The target, a Xanthomonas lysozyme inhibitor LprI-like N-terminal domain-containing protein: MKRNTMLALVVVLGGLPALAHAQDCEEGATTAAQVRNCLSGKDDALLDKAYAETLRRARTQDATLAPKLSLAQASWLKFAQDSCEYTVASSTLQTNSNDARLMCMQTFIQARIRVLNGYQRALEQER

The starting binder, a 113-residue nanobody: QVQLQESGGGLVQPGGSLRLSCAASGTVDTYLKMGWYRQAPGKERELVASIMYYGITRYAESVEGRFTISRDNVKNTLYLQMNSLKPEDTAMYYCRDTYSTSWGQGTQVTVSS

Predicted starting complex, target first:
């Protein structure tokens, strides 16, 4: 229930404080699609940064880890996209399907970033 | 599984245009995230543009507004339309599945007066 409140407030209520990246994406935008693409791109950039750092560390530790991480990331992406298709298809809300898909992907991306960063923390703690 | 072949590079004058193509063989699922990357001599490889399922696109700041990434799922082909080319766009350009660990041979783009 609480997941939907955040997207609705950001997209619908332009008069409320929209902090950080939401405000940047609304500047110069004339359509909801433009804002949606901008927000998704920022999330994607953060994900790629976390993945690249994790991949760099994996290669330094053991060259055989990179293919395993690559496979895990590809599998995660497929899982996230399929899960979001189910979420949209099973929703009783009358929301635009693309907006709902992007909201859903944001949740998976944010969680994946935390997982990727957690690999780095685990290595540091083992020292 | 996916084998990718870049083409469409060449020599152009500043302000010119090129369209790069990336032909895929095998299965290219619509849920793959794909991108164009470039590497100038002596520099690190950098992301130029990416596209993922649902039509989400992302561009490097240096090319935003000038380059357009697109995908034709019927032809299994990824495109990069490059307009208003500048000498600093000179590089070897590569396409690939974003999470792949391998690179193709690339296609050279040279922007010179």
């Amino acid at each position: 229930m609480k997941r939907n409140t955040m997207l609705a407030l950001v997209v619908v209520l332009g008069g409320l404080p929209a902090l950080a990246h939401a405000q940047d994406c609304e500047e110069g935008a004339t359509t909801a699609a433009q804002v949606r693409n901008c927000l998704s791109g920022k999330d994607d950039a953060l994900l790629d940064k976390a993945y690249a750092e994790t991949l760099r560390r994996a290669r330094t530790q053991d060259a055989t880890l990179a293919p395993k991480l690559s496979l895990a990331q590809a599998s995660w992406l497929k899982f996230a996209q399929d899960s979001c298709e189910y979420t949209v298809a099973s929703s009783t809300l009358q929301t635009n399907s693309n907006d709902a898909r992007l909201m859903c992907m944001q949740t998976f991306i944010q969680a994946r970033i935390r997982v990727l960063n957690g690999y780095q923390r685990a290595l540091e703690q083992e020292r | 599984q996916v084998q990718l072949q870049e083409s469409g590079g060449g020599l152009v004058q500043p302000g010119g245009s090129l369209r790069l193509s990336c032909a895929a063989s095998g299965t290219v699922d619509t849920y793959l995230k794909m991108g164009w990357y470039r590497q100038a001599p002596g520099k690190e490889r950098e992301l130029v543009a990416s596209i993922m399922y649902y039509g989400i696109t992302r561009y490097a700041e240096s090319v935003e507004g000038r380059f357009t990434i697109s995908r034709d799922n019927v032809k299994n082909t990824l495109y990069l339309q490059m307009n208003s080319l500048k000498p600093e766009d000179t590089a070897m350009y590569y396409c690939r599945d974003t999470y792949s660990t391998s690179w193709g041979q690339g296609t050279q783009v040279t922007v010179s007066s």

The site lay on the target's helices. Binder Lys33 and Arg58 formed salt bridges with target Asp44 and Asp48, CDR2 reached from target Asn37 and Ser40 across to Gln81 and Arg101, and CDR3 rested by target Tyr51 and Leu77. Numbering is sequential along each chain, not by an antibody scheme, and all substitutions are in the binder. Every structure and binding effect here was computed, not measured.

## Round 1: position 56

The first substitution was p.Ile56Asn, in CDR2, where isoleucine lay against target Ser40 and Leu102. The predicted grip stayed about the same, so the starting design remained the running best. Asparagine kept the Leu102 contact, and new interactions from binder Tyr54 and Tyr99 may have offset the loss at target Ser40.

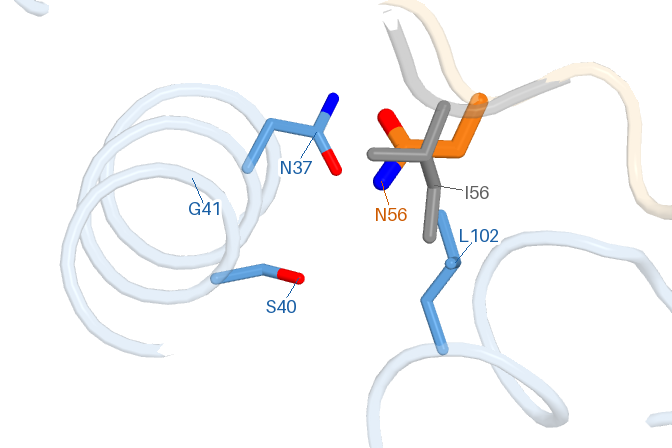
Close-up of p.Ile56Asn, with the old side chain gray, the new one orange, and target Asn37, Ser40 and Leu102 blue. These views use one predicted model apiece and draw its polar contacts as dashes; the text follows the consensus of the predictions, so the two can differ.

## Round 2: positions 33 and 99

In p.Lys33His + p.Tyr99Lys, CDR1 gave up its salt-bridging lysine and CDR3 the tyrosine touching target Tyr51, Gln73 and Leu77. Predicted affinity fell sharply. No reliable bound structure emerged, and either the lost charge pairing or the lost ring could have been responsible.

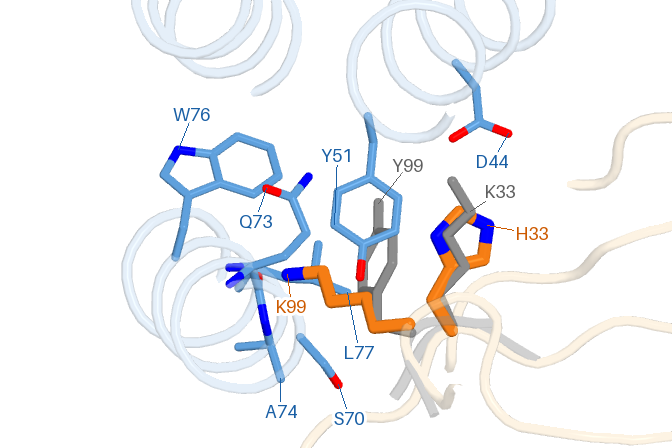
p.Lys33His + p.Tyr99Lys overlaid on the earlier pose, with target Asp44, Tyr51 and Leu77.

## Round 3: position 58

With p.Arg58Thr, threonine replaced the CDR2 arginine that lay along target Gly41 and Ala45 and paired with Asp44 and Asp48. The computed binding verdict was strongly unfavorable. The binder could not be placed with confidence, plausibly because a short, neutral side chain cannot bridge those carboxylates.

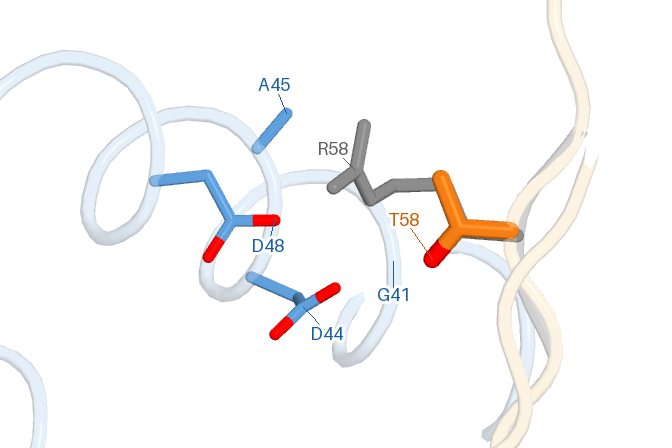
p.Arg58Thr overlaid on the earlier pose, with target Asp44 and Asp48.

## Round 4: positions 53 and 54

Next, p.Tyr53Asn + p.Tyr54Ser altered two CDR2 tyrosines touching target Gln81, the second also reaching Glu85 and Arg101. The modelled grip loosened greatly, leaving no dependable pose. Removing two rings probably cost too much contact surface, though their shares could not be separated.

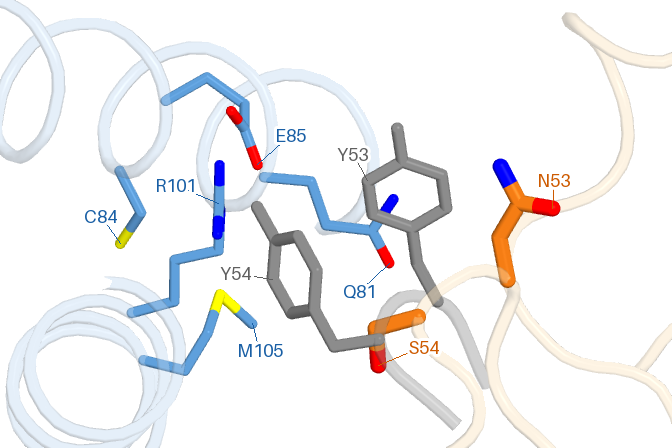
p.Tyr53Asn + p.Tyr54Ser on the earlier pose, with target Gln81, Glu85 and Arg101.

## Round 5: positions 32 and 52

Binder Leu32 in CDR1 had no consistent target contact, and Met52 in CDR2 only grazed target Asp44, Leu77, Gln81 and Met105. Under p.Leu32Ile + p.Met52Ile, predicted affinity went up, and this became the running best.

Binder Ile32 now met target Leu77, Lys78 and Gln81, while Ile52 rested on target Asp44. Binder Tyr54 and Tyr99 gained target Met105 and Ala74, respectively. The β-branched side chains may have seated the loops better, but neither substitution could be credited alone.

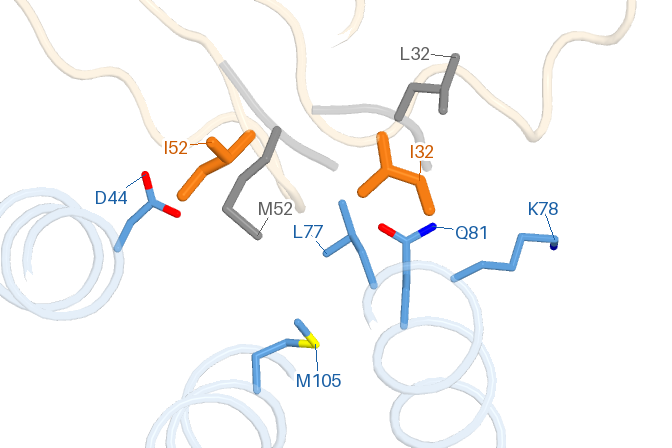
p.Leu32Ile + p.Met52Ile beside target Asp44, Leu77, Lys78 and Gln81.

## Round 6: position 52

For p.Ile52His, which replaced the isoleucine resting on target Asp44, the predicted binding verdict was heavily unfavorable. There was no trustworthy pose to inspect, but a rigid, polar ring may fit poorly where methionine and isoleucine had both been accommodated.

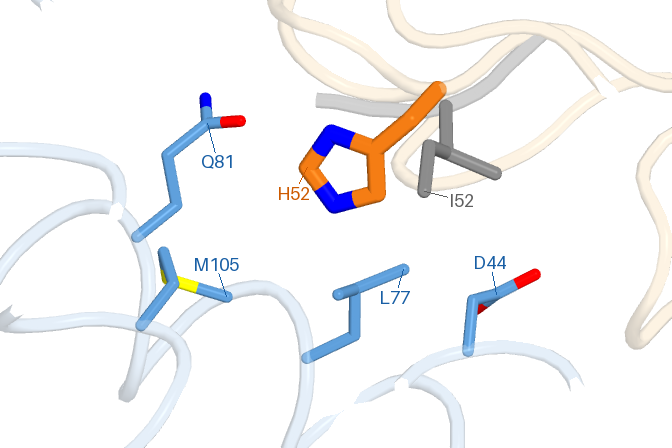
p.Ile52His on the earlier pose, with target Asp44, Leu77 and Met105.

## Round 7: position 56

The substitution p.Ile56Thr changed a residue that by now touched target Asn37, Ser40 and Leu102. The predicted grip became far looser. Threonine only brushed Asn37 and Ser40, binder Thr57 lost its backbone hydrogen bond to target Asn37, and binder Tyr53 left target Leu102. Since asparagine had been tolerated in the starting design, shorter reach seemed a likelier cause than polarity.

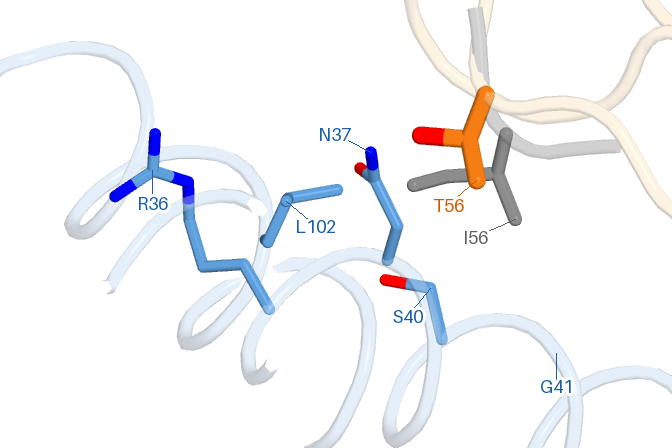
p.Ile56Thr beside target Asn37, Ser40 and Leu102.

## Round 8: positions 52 and 54

Binder Ile52 touched target Asp44, while Tyr54 lay against target Gln81, Arg101 and Met105 and hydrogen-bonded to Glu85. Under p.Ile52His + p.Tyr54Arg, computed affinity dropped steeply, with no convincing complex. Histidine alone had already done that, so the round said little about arginine.

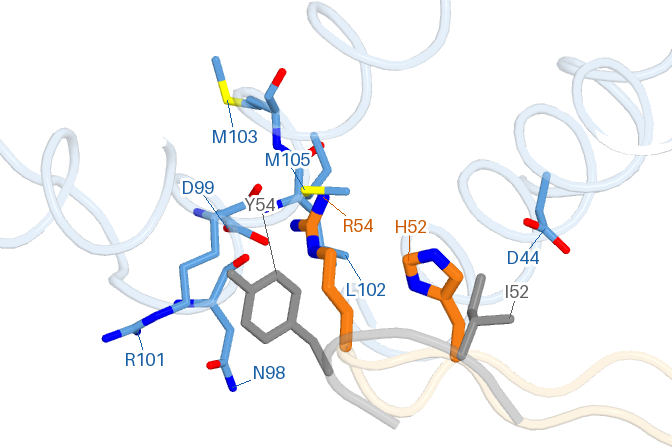
p.Ile52His + p.Tyr54Arg on the earlier pose, with target Asp44, Arg101 and Met105.

## Round 9: positions 53 and 54

In p.Tyr53Arg + p.Tyr54Phe, the first tyrosine had covered target Leu102, Met105 and Ile109, and the second had bonded to Glu85. The modelled binding verdict was strongly unfavorable.

The binder shifted, losing the hydrogen bond from its Thr57 backbone and the packing of its Arg58 against target Asp44. Phenylalanine kept its ring contacts, whereas arginine merely skimmed target Gln81. Offering a charge to a hydrophobic patch was the likelier problem.

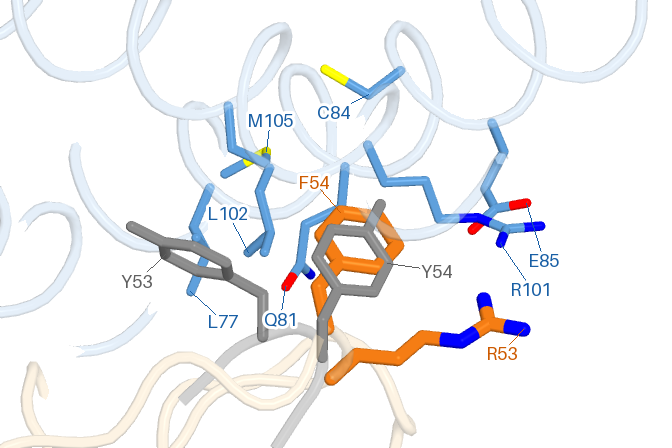
p.Tyr53Arg + p.Tyr54Phe beside target Gln81, Glu85, Leu102 and Met105.

## Round 10: position 53

With p.Tyr53Ile, an aliphatic side chain replaced the ring on target Leu102, Met105 and Ile109. The predicted grip weakened greatly. Isoleucine contacted only target Gln81, suggesting that hydrophobicity was not enough without the ring's length.

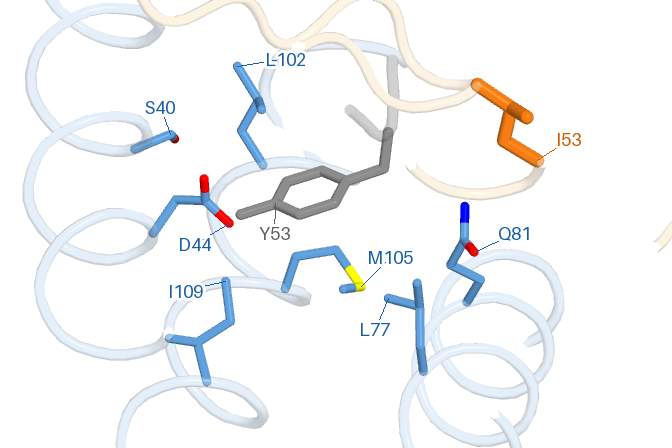
p.Tyr53Ile beside target Gln81, Leu102, Met105 and Ile109.

## Round 11: position 32

Binder Ile32 sat against target Leu77, Lys78 and Gln81. Under p.Ile32Trp, predicted affinity went down. Only the Gln81 contact remained, perhaps because the indole was too bulky to settle against that helix.

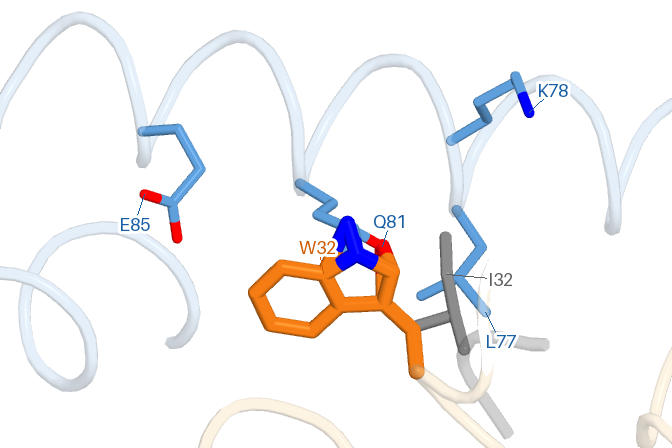
p.Ile32Trp beside target Leu77, Lys78 and Gln81.

## Round 12: positions 53 and 58

The pair p.Tyr53His + p.Arg58Thr changed the ring over target Met105 and Ile109 and the arginine bridging Asp44 and Asp48. The computed binding verdict was very unfavorable, and the pose was uncertain. The threonine substitution had been enough for this in round 3, leaving histidine's effect unknown.

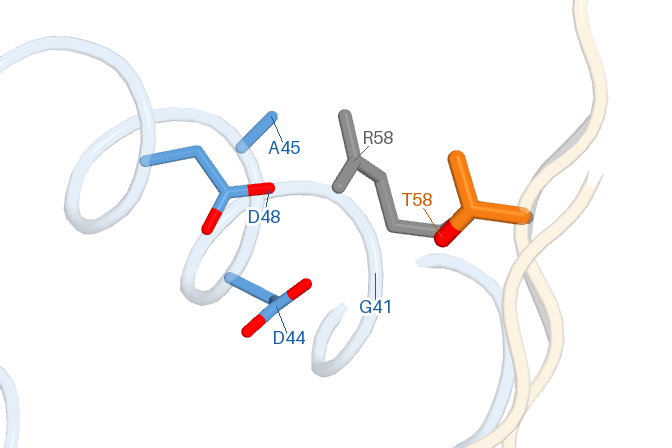
p.Arg58Thr from this pair on the earlier pose, with target Asp44 and Asp48.

## Round 13: position 54

Here p.Tyr54Phe removed the hydroxyl from the tyrosine that hydrogen-bonded to target Glu85. The modelled grip was essentially unchanged, and the running best kept tyrosine.

Phenylalanine lay against target Gln81, Cys84, Glu85, Arg101 and Met105, with a backbone hydrogen bond to Gln81. Nearby, binder Ile52 and Tyr53 gained target Ser40 as binder Ile56 and Thr57 lost contacts. The ring apparently mattered more than the hydroxyl, which also pointed to arginine as the cause in round 9.

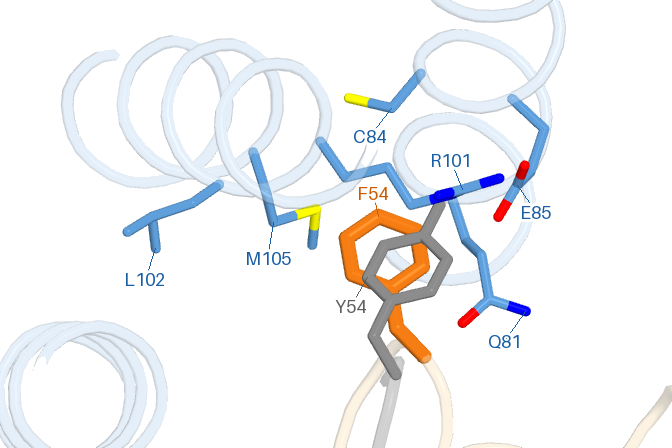
p.Tyr54Phe beside target Gln81, Cys84, Glu85 and Arg101.

## Round 14: positions 53 and 58

Binder Tyr53 covered the target's hydrophobic patch, and binder Arg58 paired with its two aspartates. Under p.Tyr53Leu + p.Arg58Asp, predicted affinity plunged, and no credible pose was found. Aspartate would probably be repelled by target Asp44 and Asp48, though losing the ring may also have contributed.

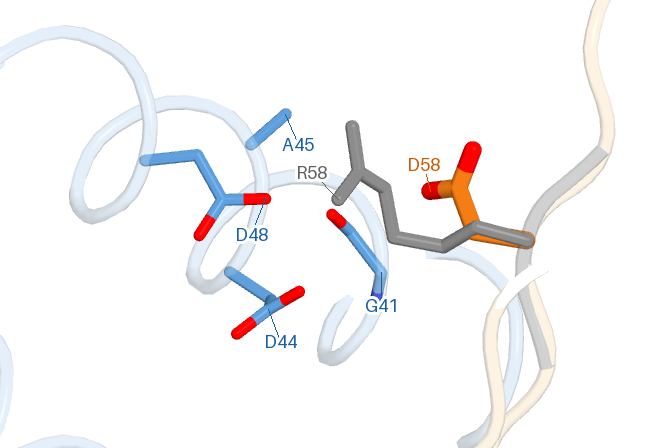
p.Arg58Asp from this pair on the earlier pose, with target Asp44 and Asp48.

## Round 15: position 56

For p.Ile56Tyr, replacing the isoleucine on target Asn37, Ser40 and Leu102, the predicted binding verdict was strongly favorable. This became the running best.

Tyrosine kept target Asn37 and Ser40 and traded Leu102 for Arg36. Binder Ile52 gained target Ser40, binder Tyr53 hydrogen-bonded to that serine's backbone, and the backbone of binder Tyr31 bonded to target Gln81, although binder Ile32 lost its contacts. The longer aromatic side chain probably covered more of the helix and steadied CDR2, consistent with reach explaining the asparagine and threonine results.

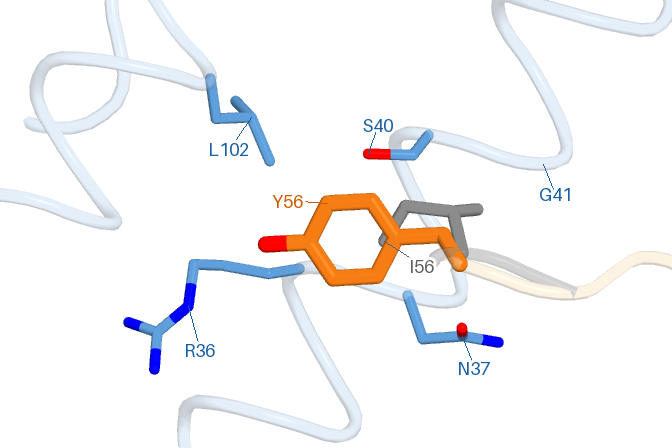
p.Ile56Tyr beside target Arg36, Asn37, Ser40 and Leu102.

## Round 16: position 53

The substitution p.Tyr53Ser removed a tyrosine that now bonded to target Ser40 and touched Gln81, Met105 and Ile109. The computed grip slackened severely. Serine hydrogen-bonded to target Gln81 but was presumably too small to span the site, and binder Ile52 lost its contacts as well.

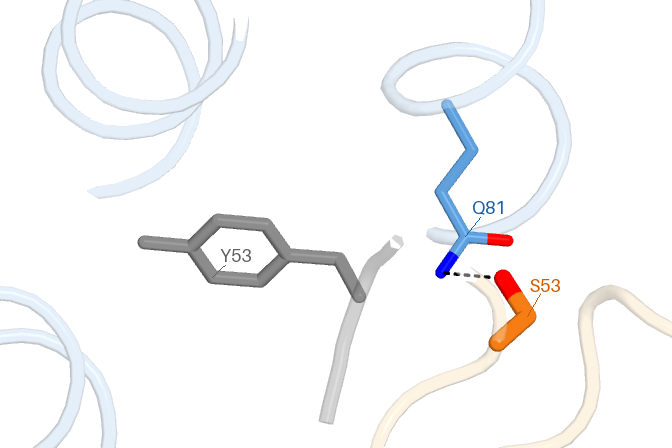
p.Tyr53Ser beside target Gln81, with the previous binder overlaid on the new pose.

## Round 17: positions 58 and 99

Binder Arg58 still bridged the target's aspartates, and binder Tyr99 lay on target Tyr51, Gln73, Ala74 and Leu77. Under p.Arg58Tyr + p.Tyr99Ser, expected affinity went far down, without a well-defined complex. Losing the salt bridges, the CDR3 ring or both could explain it.

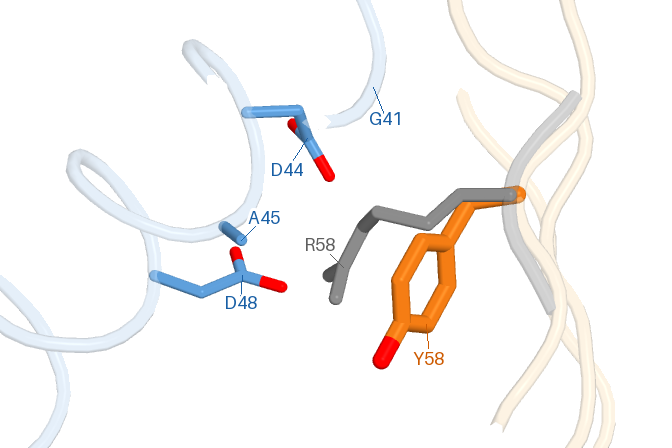
p.Arg58Tyr from this pair on the earlier pose, with target Asp44 and Asp48.

## Round 18: position 99

With p.Tyr99Ala, a methyl group replaced the side chain that lay among target Tyr51, Ala74 and Leu77 and hydrogen-bonded to Gln73. The modelled binding verdict was sharply unfavorable. This single substitution left no reliable pose, suggesting that the tyrosine anchored CDR3.

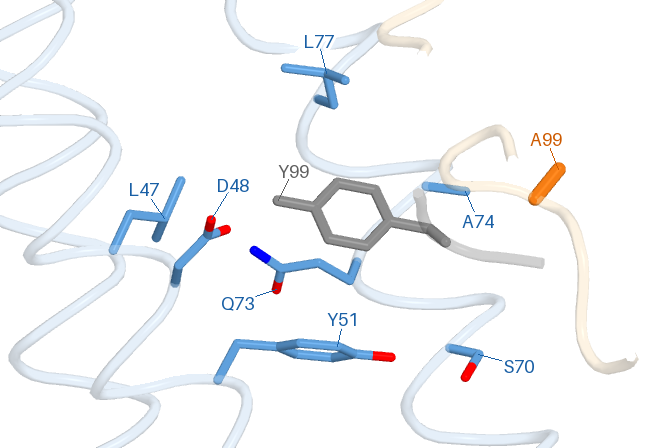
p.Tyr99Ala on the earlier pose, with target Tyr51, Gln73, Ala74 and Leu77.

## Round 19: positions 56 and 57

The pair p.Tyr56Ile + p.Thr57Asn altered the ring on target Arg36, Asn37 and Ser40 and the threonine whose backbone bonded to Asn37. The predicted grip loosened greatly. Isoleucine regained target Leu102 but missed Arg36, asparagine made no lasting contact, and binder Ile52 and Tyr53 lost target Ser40. Undoing round 15 probably explained much of this, although asparagine's share was not isolated.

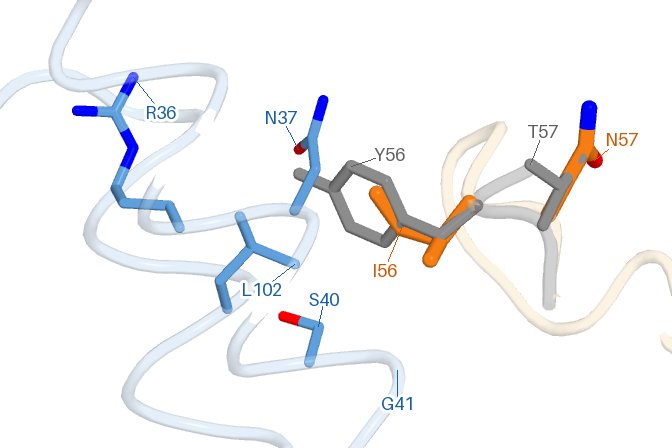
p.Tyr56Ile + p.Thr57Asn beside target Arg36, Asn37, Ser40 and Leu102.

## The final design and what the target favors

The overall best came from round 15. It carried p.Leu32Ile + p.Met52Ile + p.Ile56Tyr and was predicted to bind far better than the start, with a confidently modelled interface.

Its sequence: QVQLQESGGGLVQPGGSLRLSCAASGTVDTYIKMGWYRQAPGKERELVASIIYYGYTRYAESVEGRFTISRDNVKNTLYLQMNSLKPEDTAMYYCRDTYSTSWGQGTQVTVSS

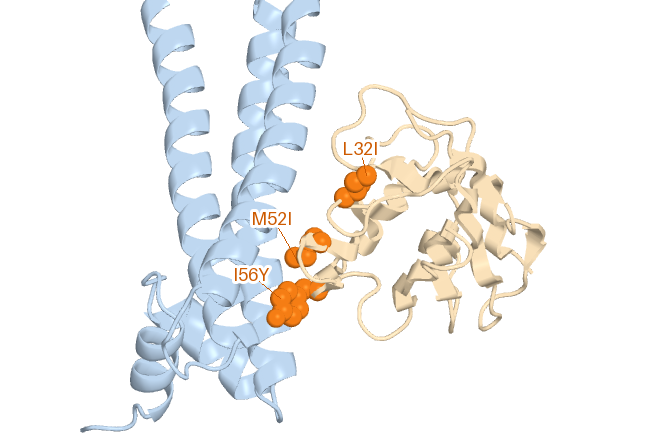
The final complex, with the target pale blue, the binder pale orange and the substituted side chains as orange spheres.

The predictions favored positive charge facing target Asp44 and Asp48, supplied by binder Arg58 and Lys33, though the lysine was never tested alone. They also favored aromatic rings at four binder positions: Tyr53 spanning target Ser40, Met105 and Ile109; Tyr56 along target Arg36 to Ser40; Tyr99 against target Tyr51 and Leu77; and tyrosine or phenylalanine at 54, over target Gln81 and Arg101. Isoleucines at binder positions 32 and 52 helped as a pair.

By the same predictions, a binder should avoid a neutral or acidic residue at 58, loss of the ring at 53 or 99, threonine at 56, histidine at 52 and tryptophan at 32.